Target, a HIT domain-containing protein from Mucoromycotina: MIDHAEFMHQLPDEYLIDVLPIAKRIASAGEFSQYNVLQNNGKLANQAVPHVHFHVIPKPNQETGLGIRWRAMETTKEDIEVKYKHIMQKL

Starting minibinder, 63 residues: GEEEIRELQREILRSFGLSDEEIELAFEATERLSRKTGIKRENILFAPVPIGENPTPKVLIVV

This is the structural model for those sequences.
């Protein structure tokens, strides 16, 4: 077990395999009917502590829990293809 | 080690604004959660966090 990784991509896959099963157990035990599972990497993504951790956050009503908003932005087919090819090259 | 992991967990809770007394209460709740779920104590942390105007307790999985 690696004890101190700042970013998720620095962890061996074996440390990540159990996370979603564990999050599922927590949500069930807490009886969260609606919830988010969140993991942030870097300050721009709101990572306050430089260690990998996952949040299981109940959303019991519109005012409590996370407020997620998606800002739609215009893009082009060409730009999407450039980004797609870049990722495929690095895989 | 276990001592370093507990200090990390304290730092996480301090970053949410918890006092030393609140951290101890969170650790007590985490111990009970660990026993109930079988998840290793070092890999889980109960963290009450205010989101919006009403506090929302959440659970962290620390790897």

The site centred on the target's strand from H53 to P58. Around it lay helical residues including V19, I22, A23, R25 and I26, and loop residues including V49, H51, V52, T64 and G65. All structures and outcomes here were computed, and none was verified by experiment. The starting binder, which could not be docked with confidence, was the first working design.

The first design made the substitution I51Q in the binder's first strand, where the isoleucine had no reliable contacts. What it did to predicted binding was essentially nothing. The pose remained uncertain, and the substitution was set aside.

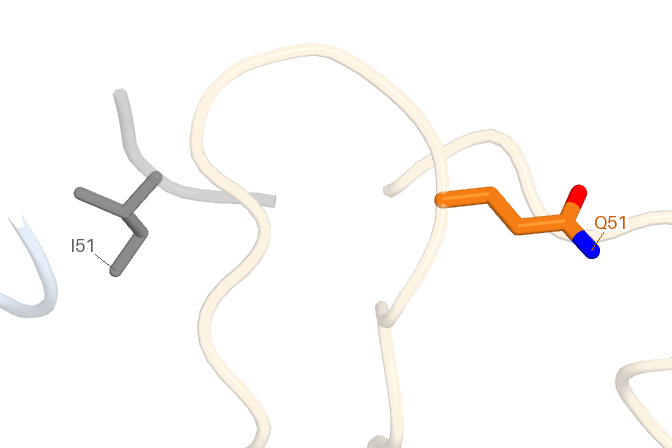
I51Q, with the old binder laid onto the new pose and no target residue close enough to draw; close-ups show old side chains in gray, new ones in orange and target residues in blue. Here and below, any dashes link polar atoms that lie close in one sampled model; a bond that most other predictions lack is treated as absent in the text.

E11A removed a glutamate, also without a known partner, from the binder's first helix. Against the working design, it was computed to be equivalent. The alanine only grazed the target's V49 and was not kept.

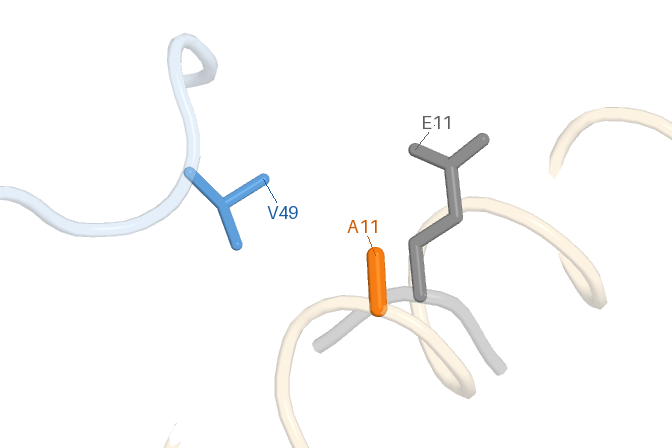
E11A with the target's V49.

T56I and K58I replaced polar residues in the binder's second strand, neither of which had established contacts. Predicted binding improved, and this became the working design. The binder's I56 lay against the target's P58 and T64, and its I58 against the target's H55 and I57. Isoleucine favors strands and offers a nonpolar surface, which may have helped seat this one, though neither substitution was tested alone.

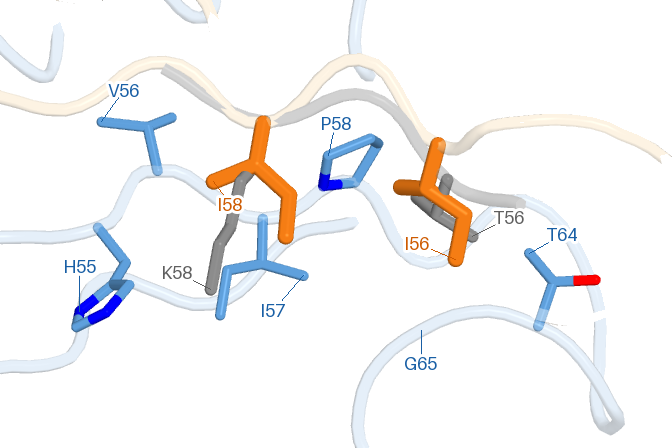
T56I and K58I with the target's H55, V56, I57, P58, T64 and G65.

Further along that strand, V62N replaced a valine that brushed the target's H51, V52 and H53. It lowered the expected affinity and was dropped. The pose became uncertain, perhaps because asparagine is polar and a poor strand former.

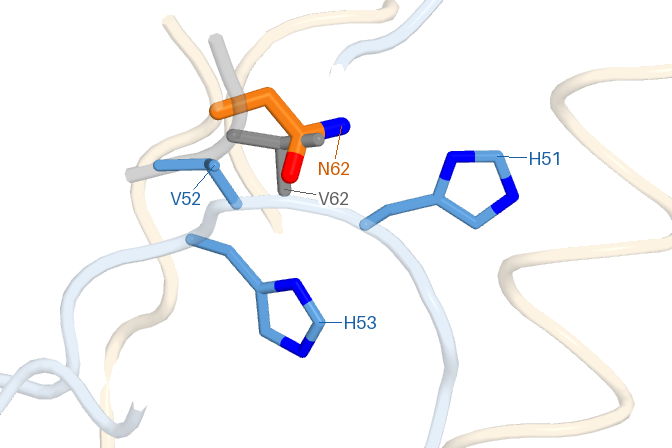
V62N with the target's H51, V52 and H53.

S15K and I61R came together. The binder's S15 had lightly touched the target's A48 and V49, while I61 had packed against the target's I22, A23 and I26 and made a backbone hydrogen bond to F54. Once both were introduced, the modelled binding weakened. The rejected design had no dependable pose. Burying arginine in a nonpolar patch was a plausible cause, but the lysine could have contributed.

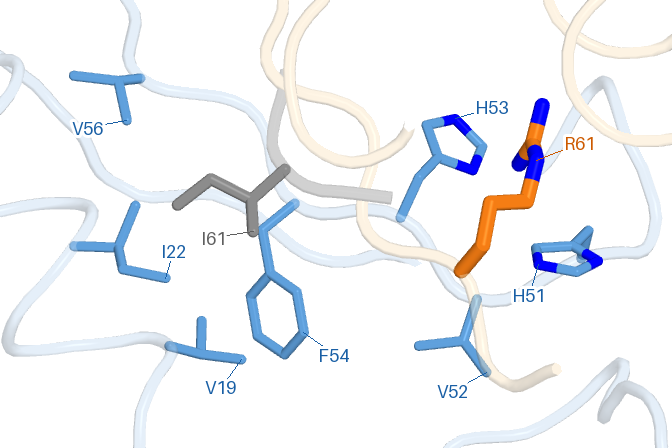
I61R laid onto the earlier pose, with target residues including V19, I22, F54 and V56.

L8M changed a binder leucine resting on the target's H51, and V59F a valine that met the target's I26 and paired its backbone with V56. The pair reduced predicted binding and was discarded. Docking again became unreliable. Phenylalanine may have crowded the paired strands, although its effect was not separated from the methionine's.

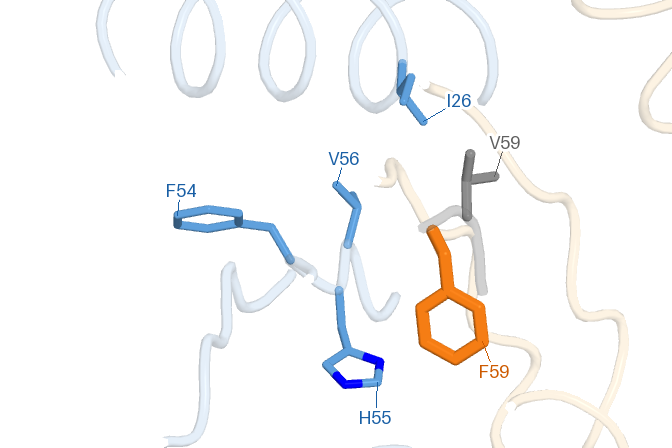
V59F with the target's I26, F54, H55 and V56.

L60T shortened a binder side chain lying across the target's H53 and H55. Compared with the working design, it was predicted to bind more strongly, and it was carried forward. Threonine kept that packing and hydrogen-bonded to H55, while the binder's V63 gained contact with the target's L11. A small, strand-favoring residue with a hydroxyl probably suited these partly polar rings.

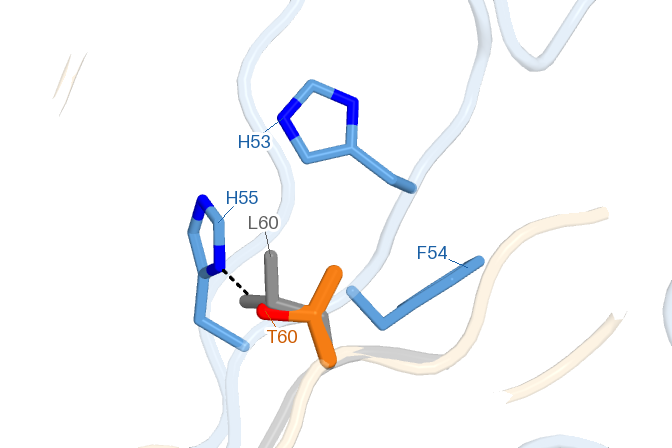
L60T with the target's H53, F54 and H55.

I61M altered the binder isoleucine then packed against the target's I22 and A23. Computed binding was impaired, so isoleucine stayed. Methionine kept those contacts and the backbone bond to F54, and also packed against the target's V19 and F54, but the binder's I58 lost the target's H55. The longer, more flexible side chain may have shifted the strand.

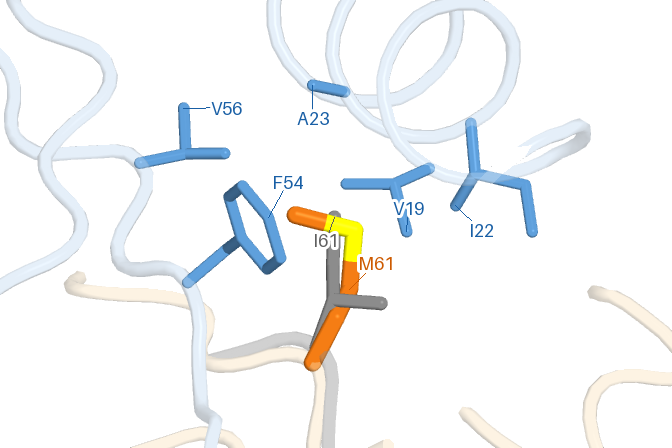
I61M with the target's V19, I22, A23, F54 and V56.

V62Y put an aromatic ring in place of the binder valine skimming the target's H51 to H53. With the working design as the baseline, predicted affinity fell, and the substitution was not kept. Tyrosine packed against H51 and H53, and the binder's I61 reached the target's V19. However, the binder's L8, I12 and F16 lost the target's H51, H53 and H55, respectively, suggesting that the ring displaced the first helix.

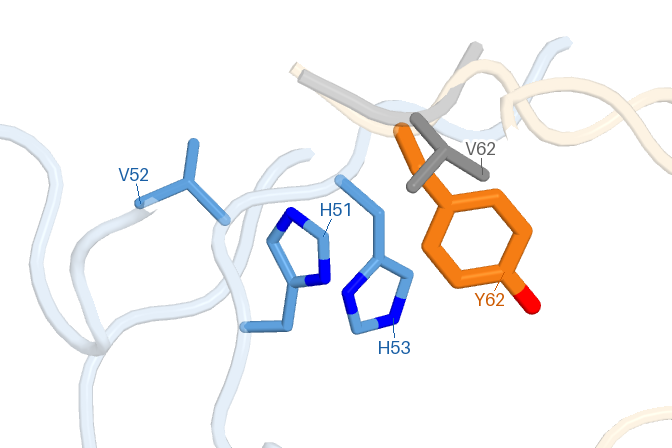
V62Y with the target's H51, V52 and H53.

I44V trimmed a first-strand binder residue that just reached the target's I26. The modelled binding became neither tighter nor weaker, and I44 was retained. Valine had no steady contact, while the binder's E42 picked up the target's I2. The original contact apparently mattered little.

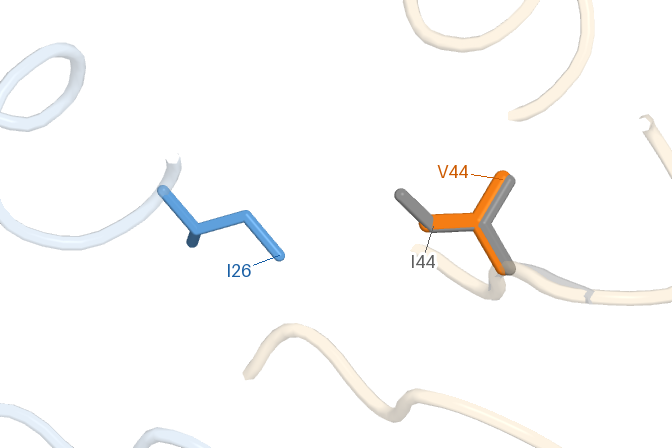
I44V with the target's I26.

V62L extended the binder valine in slight contact with the target's H51 to H53. This improved predicted binding and entered the working design. Leucine packed against H51, and the binder's E11 settled against the target's V49. It seemed to supply nonpolar reach that asparagine lacked, without tyrosine's bulk.

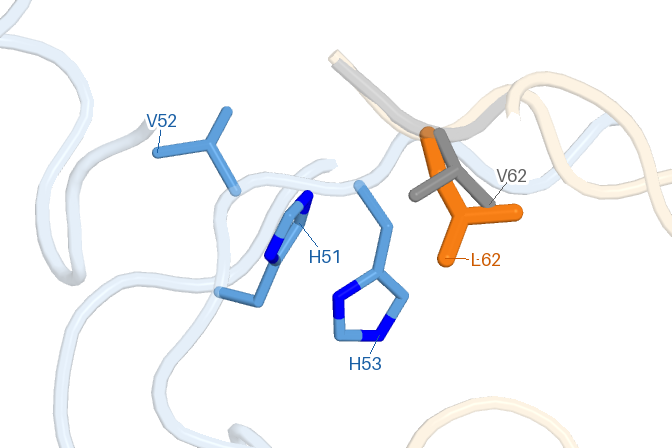
V62L with the target's H51, V52 and H53.

L13A shrank a first-helix binder residue with no persistent target contact. Against the working design, computed binding was weaker, and L13 stayed. Alanine made no steady contact either, but the binder's L8 lost the target's V49, L62 lost the target's H51, and V63 lost its backbone bond to the target's V52. Any effect was presumably indirect, through the binder's own packing.

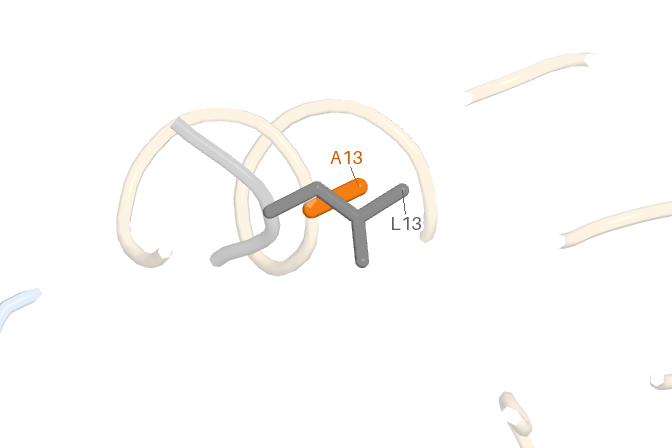
L13A, with no target residue close enough to draw.

F16L and P50R replaced a binder phenylalanine resting on the target's H55 and a first-strand proline with no steady partner. Predicted binding was impaired, and the pair was dropped. Leucine still met H55 and arginine found no partner, so the contacts did not explain the loss.

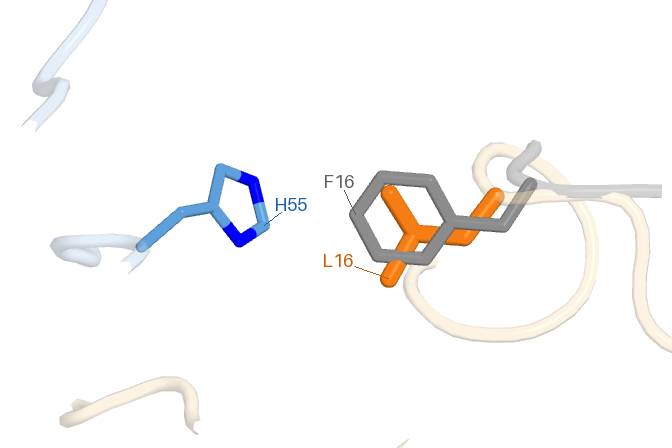
F16L with the target's H55.

P50R was next combined with I51Q. The binder's P50 had no lasting contact, and I51 only grazed the target's T64 and G65. The pair raised expected affinity and was carried forward. Arginine stayed unengaged, while glutamine packed against both loop residues and hydrogen-bonded to the backbone of G65. That bond was a plausible reason, but I51Q had been tested alone only in the poorly docked starting binder, so the credit belonged to the pair.

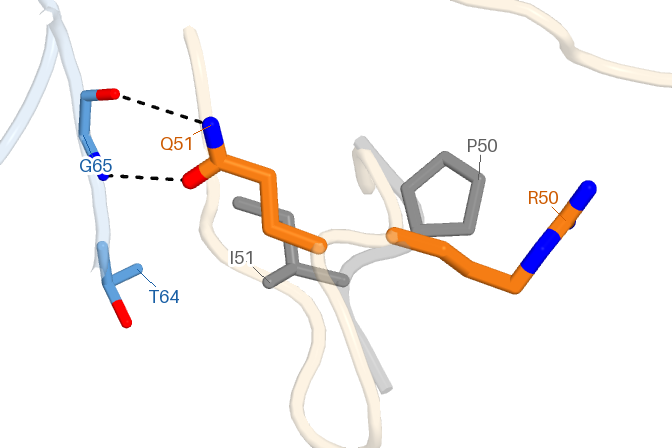
P50R and I51Q with the target's T64 and G65.

E11A and L13A were combined, replacing a binder glutamate that now only brushed the target's V49 and a leucine with no steady target contact. With both introduced, the binder was predicted to be neither tighter nor weaker, and they were not adopted. The contacts at both positions were unchanged. The earlier cost of L13A therefore seemed to depend on the surrounding sequence.

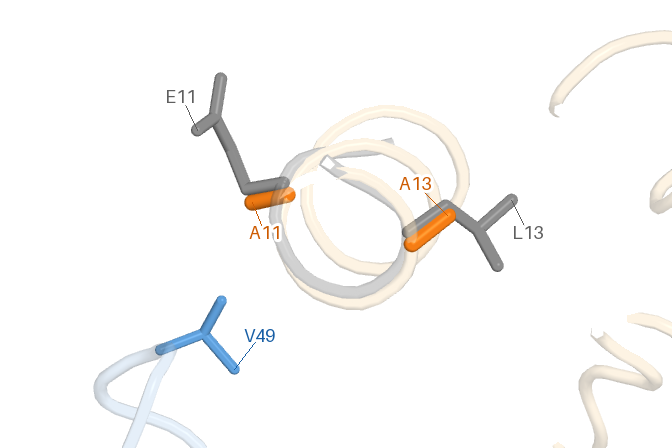
E11A and L13A with the target's V49.

F16L was then made alone, again replacing the binder's ring against the target's H55. It did essentially nothing to modelled binding, and F16 remained. Leucine preserved the contact, suggesting that an aromatic ring was dispensable in this background.

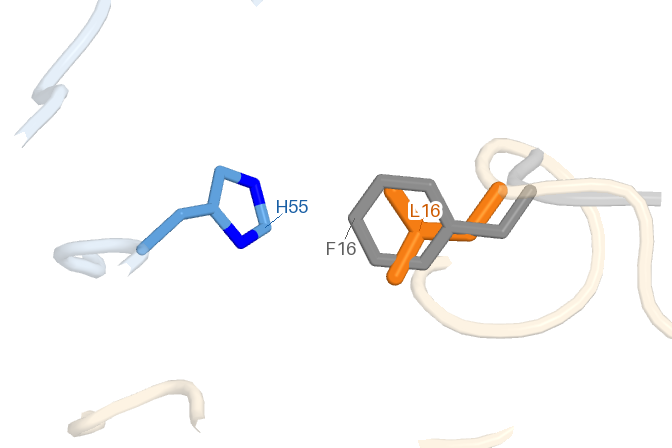
F16L with the target's H55.

K36F changed a lysine in the binder's second helix that grazed the target's R25, and I61A cut back the isoleucine against the target's I22, A23 and I26. Relative to the working design, predicted binding was far weaker, and both were rejected. Phenylalanine made no steady contact. Alanine packed against the target's F54 and kept the backbone bond, but lost the helix contacts. The vacated space probably hurt, though K36F was not isolated.

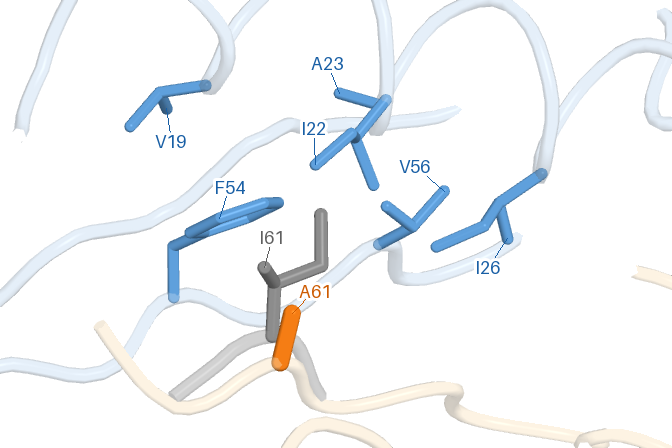
I61A with the target's V19, I22, A23, I26, F54 and V56.

I39K replaced a binder loop residue just touching the target's I22, while I61M again changed the isoleucine against the target's I22, A23 and I26. Computed binding was severely impaired, and neither was kept. Lysine found no steady partner, and methionine packed against only the target's V19 and I22. The binder's T37 lost its hydrogen bond to the target's R25, and its R41 came close to that like charge. Repulsion may have compounded the cost seen earlier with methionine.

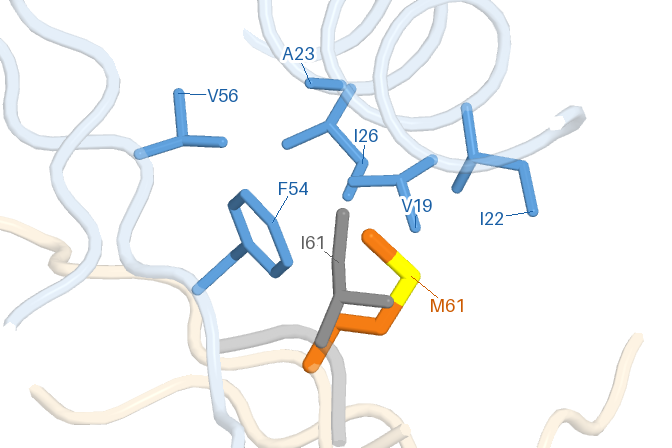
I61M with the target's V19, I22, A23, I26, F54 and V56.

I12V shortened a binder residue against the target's V49 and H53, and T60E replaced the threonine that covered the target's H53 and H55 and hydrogen-bonded to the latter. Together they sharply lowered predicted affinity and were discarded. Valine still met V49 and glutamate still bonded to H55, but neither packed against H53, and the binder's F16 lost H55. The hydrogen bond apparently could not make up for the lost packing, whichever substitution was responsible.

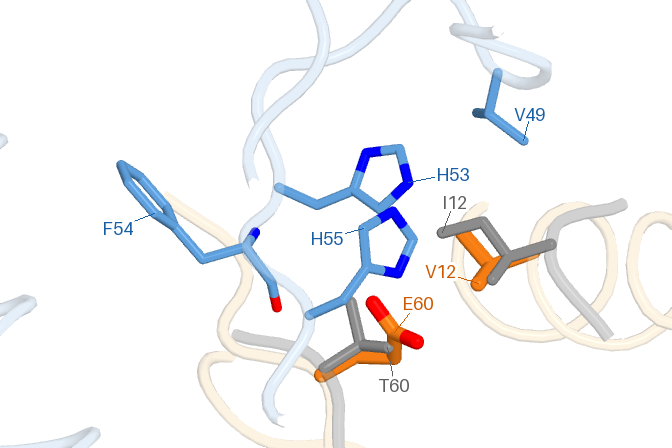
I12V and T60E with the target's V49, H53, F54 and H55.

The best design overall carried P50R, I51Q, T56I, K58I, L60T and V62L. It had a confidently modelled interface and was predicted to bind far better than the start.

Final sequence: GEEEIRELQREILRSFGLSDEEIELAFEATERLSRKTGIKRENILFAPVRQGENPIPIVTILV

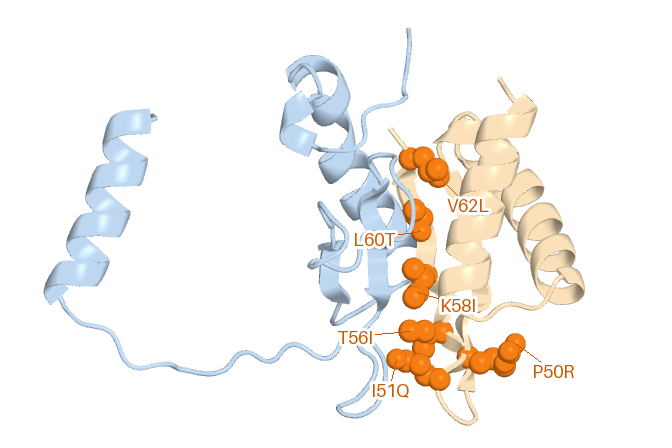
The final complex, with the target in pale blue, the binder in pale orange and side chains that differ from the start as orange spheres.

For this target, the predictions favored a binder strand paired with the target's own, with the backbones of binder V59, I61 and V63 bonded to target V56, F54 and V52. They favored compact nonpolar residues at binder positions 59 and 61 facing the target's helix, especially isoleucine at 61, and isoleucines at 56 and 58 near the target's I57 and P58. Over the target's histidines, they preferred threonine at 60 and leucine at 62, backed by nonpolar residues at 8, 12 and 16. At the edge, they favored Q51, introduced with R50, against the target's G65 backbone.

The predictions disfavored methionine at binder position 61 and asparagine or tyrosine at 62. On the weaker evidence of paired substitutions, they also argued against arginine or alanine at 61, phenylalanine at 59, glutamate at 60, shortening I12, and added positive charge near the target's R25.